# Substitutions in a minibinder against PTS system glucose-like transporter subunit IIA

Target, PTS system glucose-like transporter subunit IIA: MLNFFKKNKSYKLHAVVSGNCINIEKVNDSVFSKRLMGDGVAIIPNSNVVVAPCNGKVTVLTESKHAFGMVSDEGVEILVHIGIDTVNLQGDGFKNEVSQGDNVKKGSPIISFEREKINSQGIDCTIIMVVLNHSEFSEINCMVENEVVAGQDTVIEIMK

Starting binder, 64 residues: MTERERVQKELNRVLRMFQKAFITMIMDEESKDGDDQRRVRDFKEAVAYLAPIVLRLEEKLRQL

In silico complex, binder last:
């Protein structure tokens, strides 16, 4: 009986930081807001630790620690970018919690950042998560305009 | 291949080019010649070139 109603599995990406999850079109950076990097969400953070949105492998960890990339166990290619123009901080206010190449579980700390210090410099700390290989999937649903808890709330659901 | 499928495939190709350029800019800081402002400028020039192409292809998809 249950096998008549089996649905295709969805892949879920969880909030990478606690805060207010908003439509990516509201980001003050046209590269992201025009979806040139892919479909995704943005989070205005109220916390200081960026976590893994899913199980997978950290494939990119930048020297300035403002961004990371990963591939989920299901093959979803993800880029997470911390703040706007934060490459210019040259790592000041950021700390890696993992190494490039590490396997991580959903909710594992990846990067810590000094949110108040960065904000005090007039720098936007909005965190952006995009699905780089969005064209490989039939549907990507973004759950925005709500408060989210890092590693707990689903913010992107991907249909194969 | 339908016209819609052809345009979508070209859009995906241009977006992957754009994504690769962005990731290269932020990822490989040790291979830079020590001029971070030059790499940011080069990326901004690539954006100026590629973004209109993306927008034109997206508009065509909306019409198809």
């Amino acid at each position: 009986m249950l096998n008549f109603f089996k649905k295709n599995k969805s892949y879920k990406l969880h909030a990478v930081v606690s805060g207010n999850c908003i439509n990516i079109e509201k980001v003050n950076d046209s590269v992201f807001s025009k979806r040139l990097m892919g479909d995704g969400v943005a989070i205005i953070p109220n916390s200081n630790v960026v976590v893994a949105p899913c199980n997978g492998k950290v494939t990119v960890l930048t020297e300035s620690k403002h961004a990371f990339g990963m591939v989920s166990d299901e093959g979803v290619e993800i880029l997470v970018h911390i703040g706007i123009d934060t490459v210019n901080l040259q790592g000041d206010g950021f700390k890696n919690e993992v190494s490039q190449g590490d396997n991580v579980k959903k909710g594992s700390p990846i990067i810590s950042f000094e949110r108040e210090k960065i904000n005090s410099q007039g720098i936007d700390c909005t965190i952006i998560m995009v699905v780089l290989n969005h064209s490989e999937f039939s549907e990507i649903n973004c759950m925005v305009e709500n408060e989210v808890v890092a590693g707990q709330d689903t913010v992107i659901e991907i249909m194969k | 291949m339908t016209e819609r499928e052809r345009v979508q495939k070209e859009l995906n190709r241009v977006l992957r080019m754009f994504q690769k350029a962005f990731i290269t800019m932020i990822m490989d800081e040790e291979s830079k010649d020590g001029d971070d402002q030059r790499r940011v400028r080069d990326f901004k020039e690539a954006v100026a070139y590629l973004a209109p192409i993306v927008l034109r292809l997206e508009e065509k998809l909306r019409q198809l």

The site combines a hydrophobic surface, including target Val31, Phe32, Leu36 and Met37, with polar side chains and accessible loop backbone. The binder's first helix supplies most of the starting contacts, while its second touches target Val31 and Leu36. All structures and effects on binding reported here are computed predictions, not measurements.

Each variant is compared with the reference, the best design up to that point.

## 1. Leu15→Gln

Leu15→Gln, in the first helix, greatly improves predicted binding. Leucine only rests against target Leu36, whereas glutamine hydrogen-bonds to target His134 and the backbone of Arg35 and Leu36. Its amide probably satisfies polar groups that a hydrocarbon cannot. This variant becomes the reference.

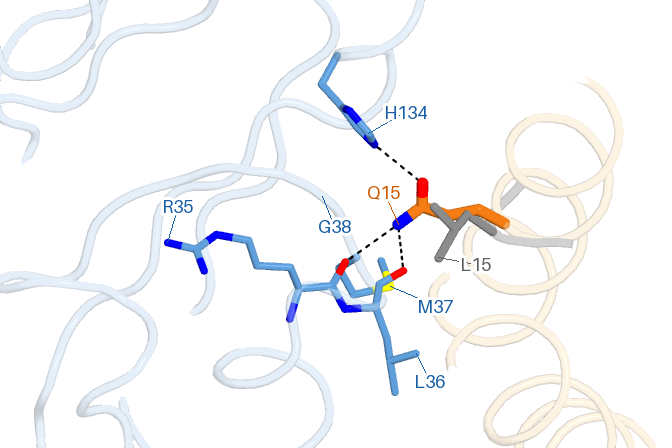
Leu15→Gln beside target Arg35, Leu36 and His134, with the old side chain gray, the new one orange and target residues blue. Here and below, any dashes link polar atoms that lie close in one sampled model; the text counts only contacts that most of the models share.

## 2. Gln15→Tyr, Met27→Glu and Leu55→Glu

Together, Gln15→Tyr, Met27→Glu and Leu55→Glu score far below the reference. Tyrosine lies against target Leu36 and His134 without glutamine's hydrogen bonds. Binder Glu27 still meets target Val60, and binder Glu55 trades packing on target Lys34 and Leu36 for a salt bridge to that lysine. The lost hydrogen bonds are a plausible cause, although this variant cannot separate the substitutions.

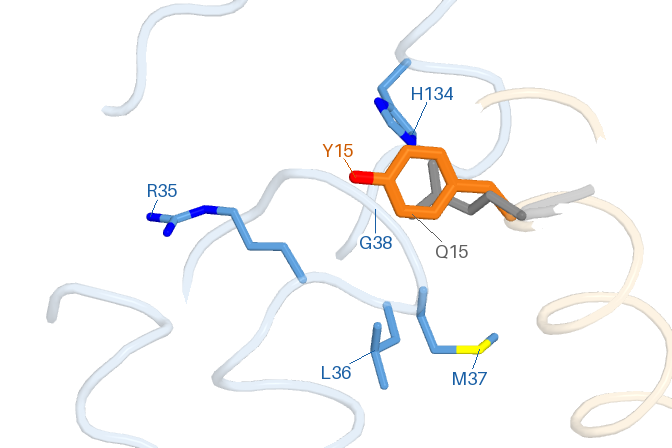
Gln15→Tyr beside target Arg35, Leu36 and His134.

## 3. Glu30→Tyr

Glu30→Tyr, in the binder's loop, leaves predicted binding essentially unchanged. Glutamate only grazes the target, while tyrosine contacts target Val87, Asn88 and Gln90 and hydrogen-bonds to the asparagine. These additions bring no clear benefit, and glutamate stays.

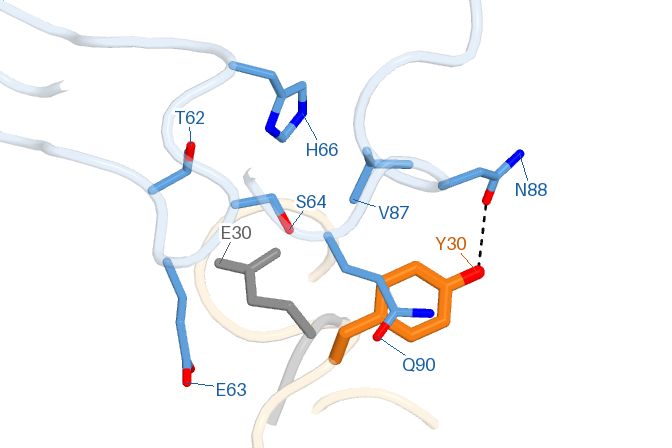
Glu30→Tyr near target Glu63, Val87, Asn88 and Gln90.

## 4. Arg16→Glu

Arg16→Glu is predicted to be harmful. Arginine forms a salt bridge from the first helix to target Glu77, whereas glutamate finds no stable partner. Reversing the charge likely removes a useful attraction, and arginine is retained.

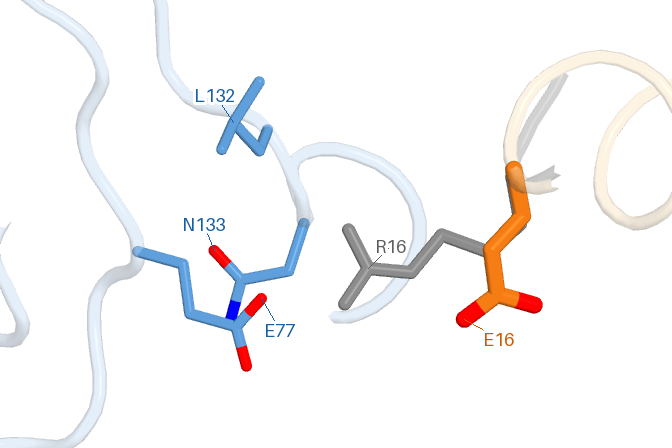
Arg16→Glu near target Glu77, Leu132 and Asn133.

## 5. Phe22→Ile

The predicted effect of Phe22→Ile, in the first helix, is negative. Phenylalanine covers target Val31, Phe32 and Met37, but isoleucine reaches only the methionine. Binder Ile23 and Ile26 also lose contact with target Met37 and Thr62, respectively. The smaller, branched side chain appears to underfill this patch and is not kept.

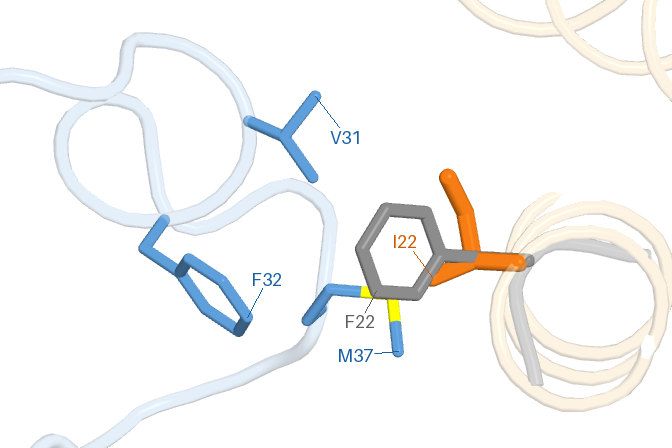
Phe22→Ile with target Val31, Phe32 and Met37.

## 6. Phe22→Trp

Phe22→Trp is predicted to be harmless, scoring about level with the reference. Tryptophan preserves phenylalanine's contacts and extends to target Leu79 and His81. The patch seems to accept either aromatic ring without rewarding the larger one, and phenylalanine remains.

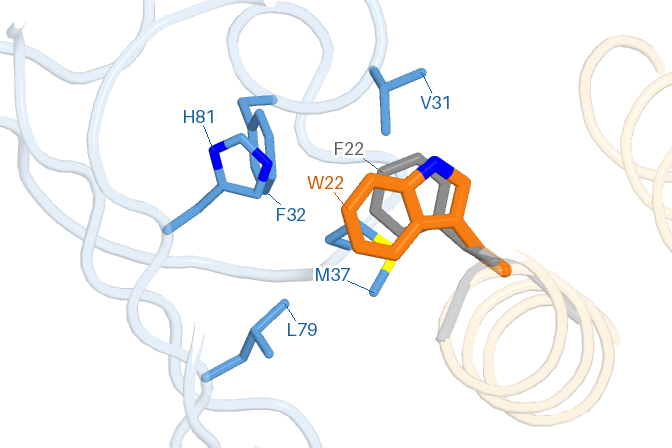
Phe22→Trp with target Val31, Phe32, Met37, Leu79 and His81.

## 7. Gln15→Tyr

On its own, Gln15→Tyr sharply reduces predicted binding. Here tyrosine packs against target Leu36 and His134 and hydrogen-bonds to His134 and the backbone of Arg35 and Gly38, but lacks glutamine's bond to the Leu36 backbone. Hydrogen bonding as such is evidently insufficient; the size and geometry of the retained glutamine may be what suits this loop.

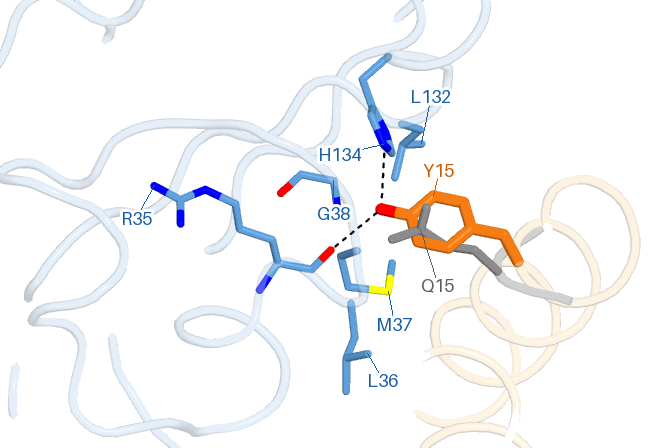
Gln15→Tyr beside target Arg35, Leu36, Gly38 and His134.

## 8. Glu30→Arg

With Glu30→Arg, predicted binding is about the same. Arginine replaces glutamate's marginal contacts with packing on target Ser64 and Gln90 and a hydrogen bond to the latter's backbone. Charge appears to matter little at this loop position, and the reference stands.

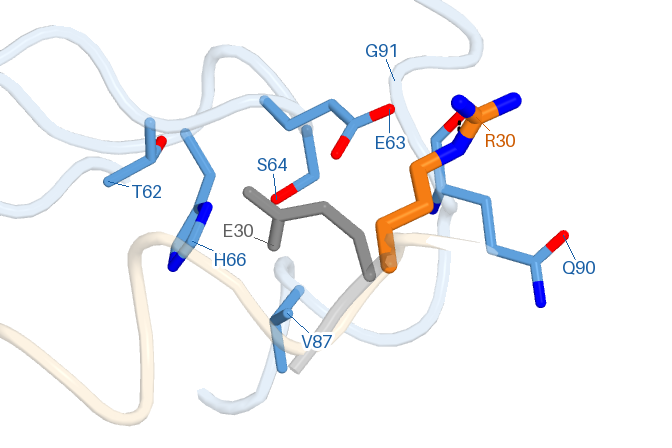
Glu30→Arg near target Glu63, Ser64 and Gln90.

## 9. Ala51→Leu

Ala51→Leu, in the second helix, scores below the reference. Leucine presses on target Leu36, which alanine scarcely reaches, but binder Val54, Leu55 and Ile26 lose their respective contacts with target Leu36, Lys34 and Thr62. The added bulk may displace existing packing, and alanine stays.

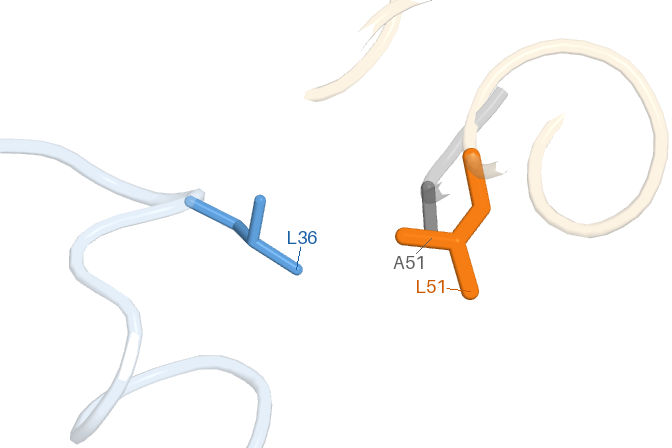
Ala51→Leu beside target Leu36.

## 10. Glu58→Gln

Glu58→Gln, also in the second helix, is predicted to be helpful. Glutamate merely brushes target Lys34 and Arg35, while glutamine hydrogen-bonds to the backbone of both. An amide can donate hydrogen bonds to backbone carbonyls and a carboxylate cannot, which probably explains the gain. The new reference carries Gln15 and Gln58.

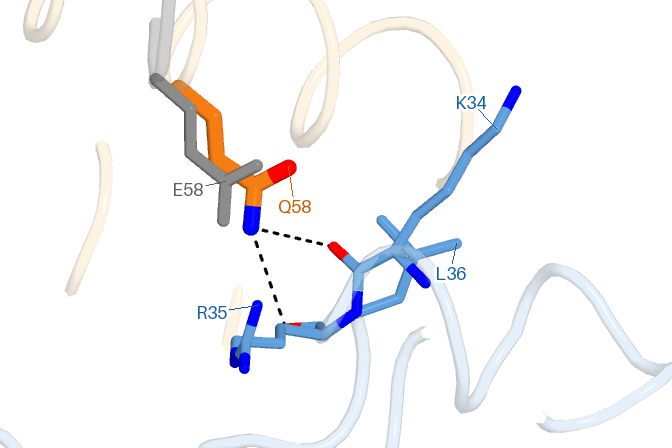
Glu58→Gln beside target Lys34, Arg35 and Leu36.

## 11. Phe18→Arg, Gln19→Ile and Glu30→Leu

Combining Phe18→Arg, Gln19→Ile and Glu30→Leu has a strongly negative predicted effect. The binder cannot be placed reliably, so its new contacts are unknown. In the reference, binder Phe18 covers target Val31, Leu36 and Met37, and binder Gln19 hydrogen-bonds to the backbone of target Met37 and Leu132. A charge on that hydrophobic surface or loss of the amide could each be costly. None of the substitutions is kept.

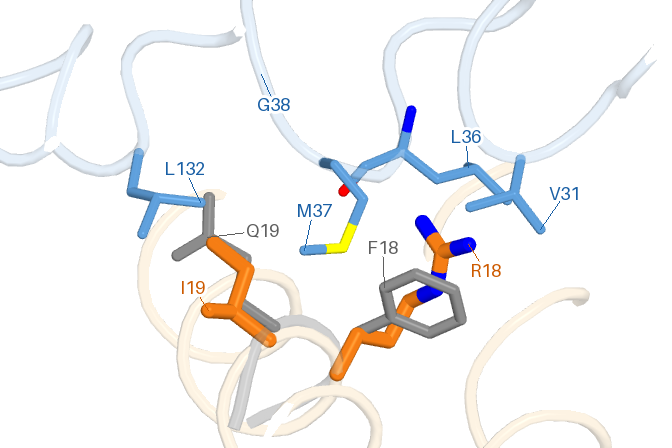
Gln19→Ile and Phe18→Arg, laid onto the reference pose, near target Val31, Leu36, Met37 and Leu132.

## 12. Gln19→Val, Phe22→Met and Val54→Thr

The variant with Gln19→Val, Phe22→Met and Val54→Thr scores far below the reference and is dropped. Its placement is also uncertain. Valine cannot make glutamine's side-chain hydrogen bonds, methionine lacks the ring that met target Phe32, and threonine adds polarity where valine touched target Leu36. Any of these may contribute.

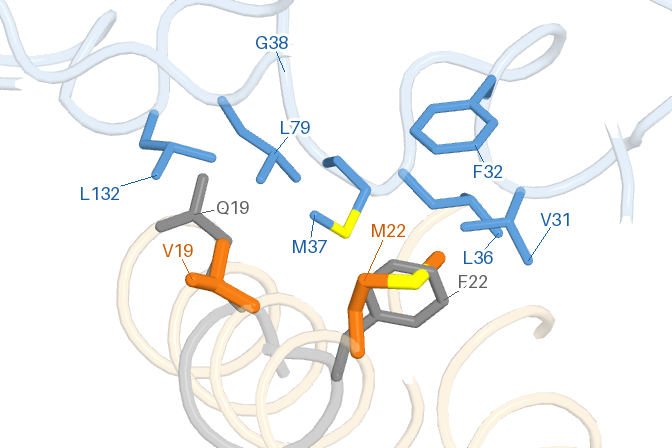
Gln19→Val and Phe22→Met with target Val31, Phe32, Met37 and Leu132.

## 13. Asp28→Asn, Glu30→Ile and Phe43→Ala

Asp28→Asn, Glu30→Ile and Phe43→Ala together improve predicted binding. Binder Asn28 lightly touches target Glu63, and binder Ile30 meets target Glu63, Ser64 and Gln90, as glutamate does in the current reference. Binder position 43 has no steady contact before or after. A backbone-to-backbone hydrogen bond appears between binder Met27 and target Glu63. Removing negative charge near that glutamate may help, but no substitution can be credited individually. All three enter the reference.

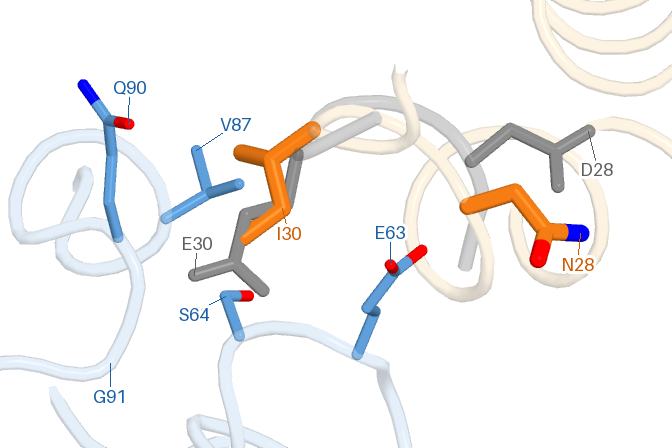
Glu30→Ile and Asp28→Asn near target Glu63, Ser64 and Gln90.

## 14. Gln15→Phe, Ser31→Asn and Ala51→Lys

The set Gln15→Phe, Ser31→Asn and Ala51→Lys is predicted to be very harmful. Phenylalanine contacts target Leu36, Met37 and His134 but forfeits glutamine's hydrogen bonds, and binder Asn31 has no stable partner. Binder Lys51 bonds to target Ser30 and touches Leu36, while binder Gln58 loses its bond to the target Arg35 backbone. Disruption of both glutamine sites is a likely explanation, and the reference is retained.

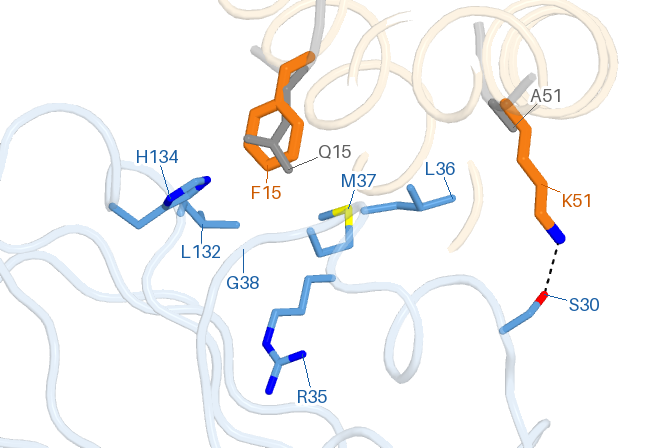
Gln15→Phe and Ala51→Lys with target Ser30, Leu36, Met37 and His134.

## 15. Phe18→Trp, Ser31→Glu and Gln58→Met

With Phe18→Trp, Ser31→Glu and Gln58→Met, predicted binding is greatly reduced. Tryptophan keeps phenylalanine's partners, and binder Glu31, like serine, only skims target Glu63. Methionine gives up the hydrogen bonds to the backbone of target Lys34 and Arg35, while binder Gln15 and Ile23 lose packing on target Leu36 and Leu132, respectively. The missing amide may matter, though ring size or added charge could too. The variant is set aside.

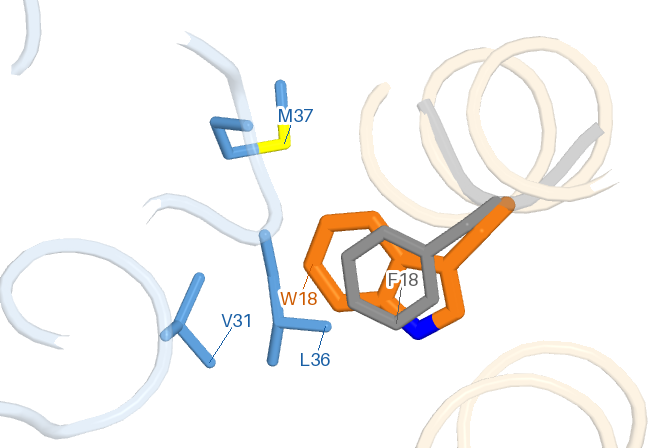
Phe18→Trp with target Val31, Leu36 and Met37.

## 16. Ile23→Thr

Ile23→Thr, in the first helix, has a roughly neutral predicted effect. Isoleucine sits against target Met37 and Leu132, whereas threonine keeps only a faint contact with the methionine. This packing seems dispensable, although the reference keeps isoleucine.

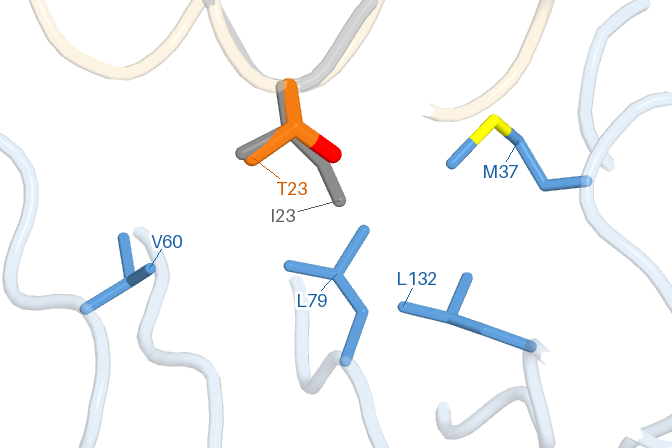
Ile23→Thr near target Met37, Val60, Leu79 and Leu132.

## 17. Ile30→Thr

Ile30→Thr scores about level with the reference and is not adopted. Of isoleucine's partners, threonine retains only target Gln90. The backbone of binder Ser31 gains a hydrogen bond to target Glu63, and binder Ile23 parts from target Leu132. The loop apparently accommodates a small polar residue as readily as a hydrophobic one.

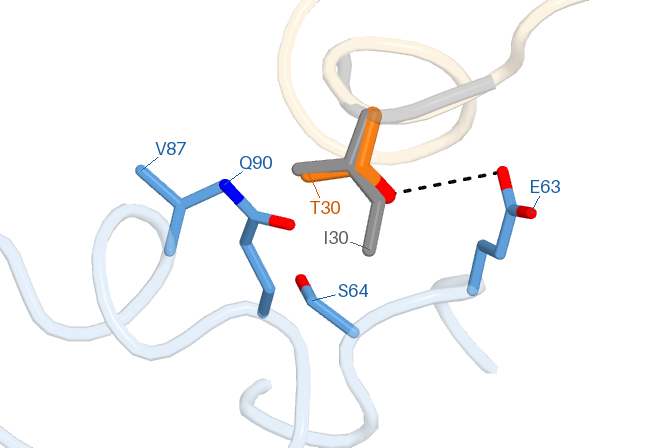
Ile30→Thr near target Glu63, Ser64 and Gln90.

## 18. Ile30→Met

Ile30→Met is predicted to be harmless but offers no clear gain, so isoleucine stays. Methionine touches the same target residues, Glu63, Ser64 and Gln90. The backbone hydrogen bond between binder Met27 and target Glu63 disappears, suggesting that this bond is not decisive.

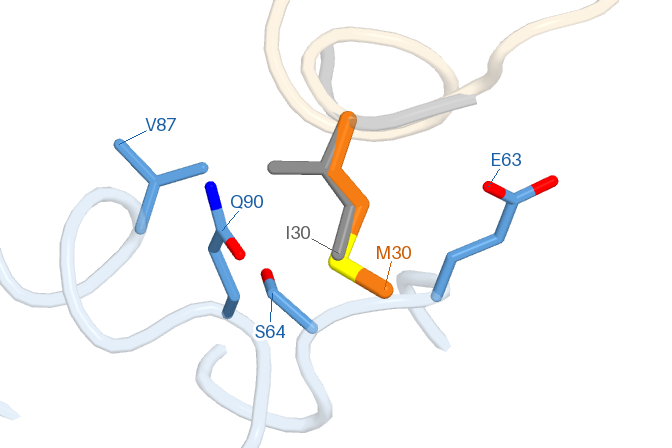
Ile30→Met near target Glu63, Ser64 and Gln90.

## 19. Phe22→Asp

For Phe22→Asp, the predicted effect is strongly negative. No reliable binding arrangement emerges. A short, charged side chain is presumably a poor replacement for the ring covering target Val31, Phe32 and Met37, and phenylalanine is kept.

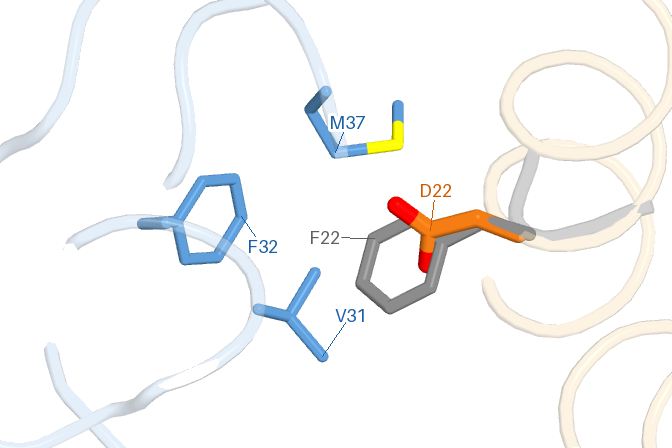
Phe22→Asp, laid onto the reference pose, with target Val31, Phe32 and Met37.

## Final design and target preferences

The best design is variant 13, carrying Leu15→Gln, Asp28→Asn, Glu30→Ile, Phe43→Ala and Glu58→Gln. Its predicted binding is far better than that of the start, and its interface is modelled with confidence.

Final binder: MTERERVQKELNRVQRMFQKAFITMIMNEISKDGDDQRRVRDAKEAVAYLAPIVLRLQEKLRQL

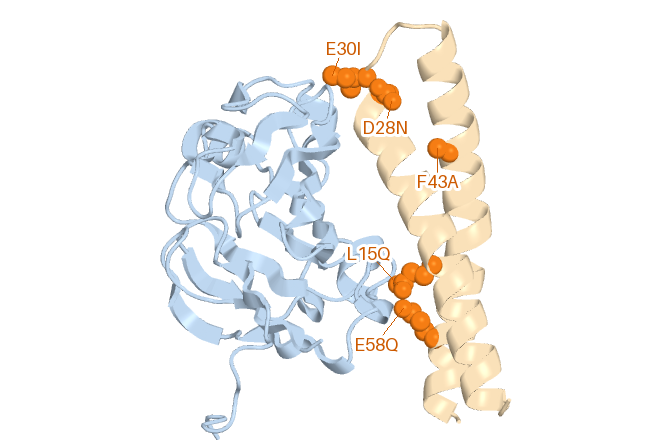
The final complex, with the target pale blue, the binder pale orange and side chains that differ from the start as orange spheres.

The predictions favor a binder that hydrogen-bonds to the target backbone from Lys34 to Met37 while covering the adjoining hydrophobic surface. Glutamine is preferred at binder positions 15 and 58, each supported by a single substitution. Binder position 22 favors an aromatic ring, either phenylalanine or tryptophan, and position 16 favors arginine opposite target Glu77. Binder Phe18 and Gln19 also appear worth preserving, although they are altered only in combinations.

Binder positions 23 and 30 are more permissive, and neutral residues near target Glu63 may help. The predictions disfavor leucine or an aromatic ring at binder position 15, an acid at 16 or 22, isoleucine at 22, and added bulk at 51. Extra contacts alone do not ensure better predicted binding, especially where they displace existing packing or backbone hydrogen bonds.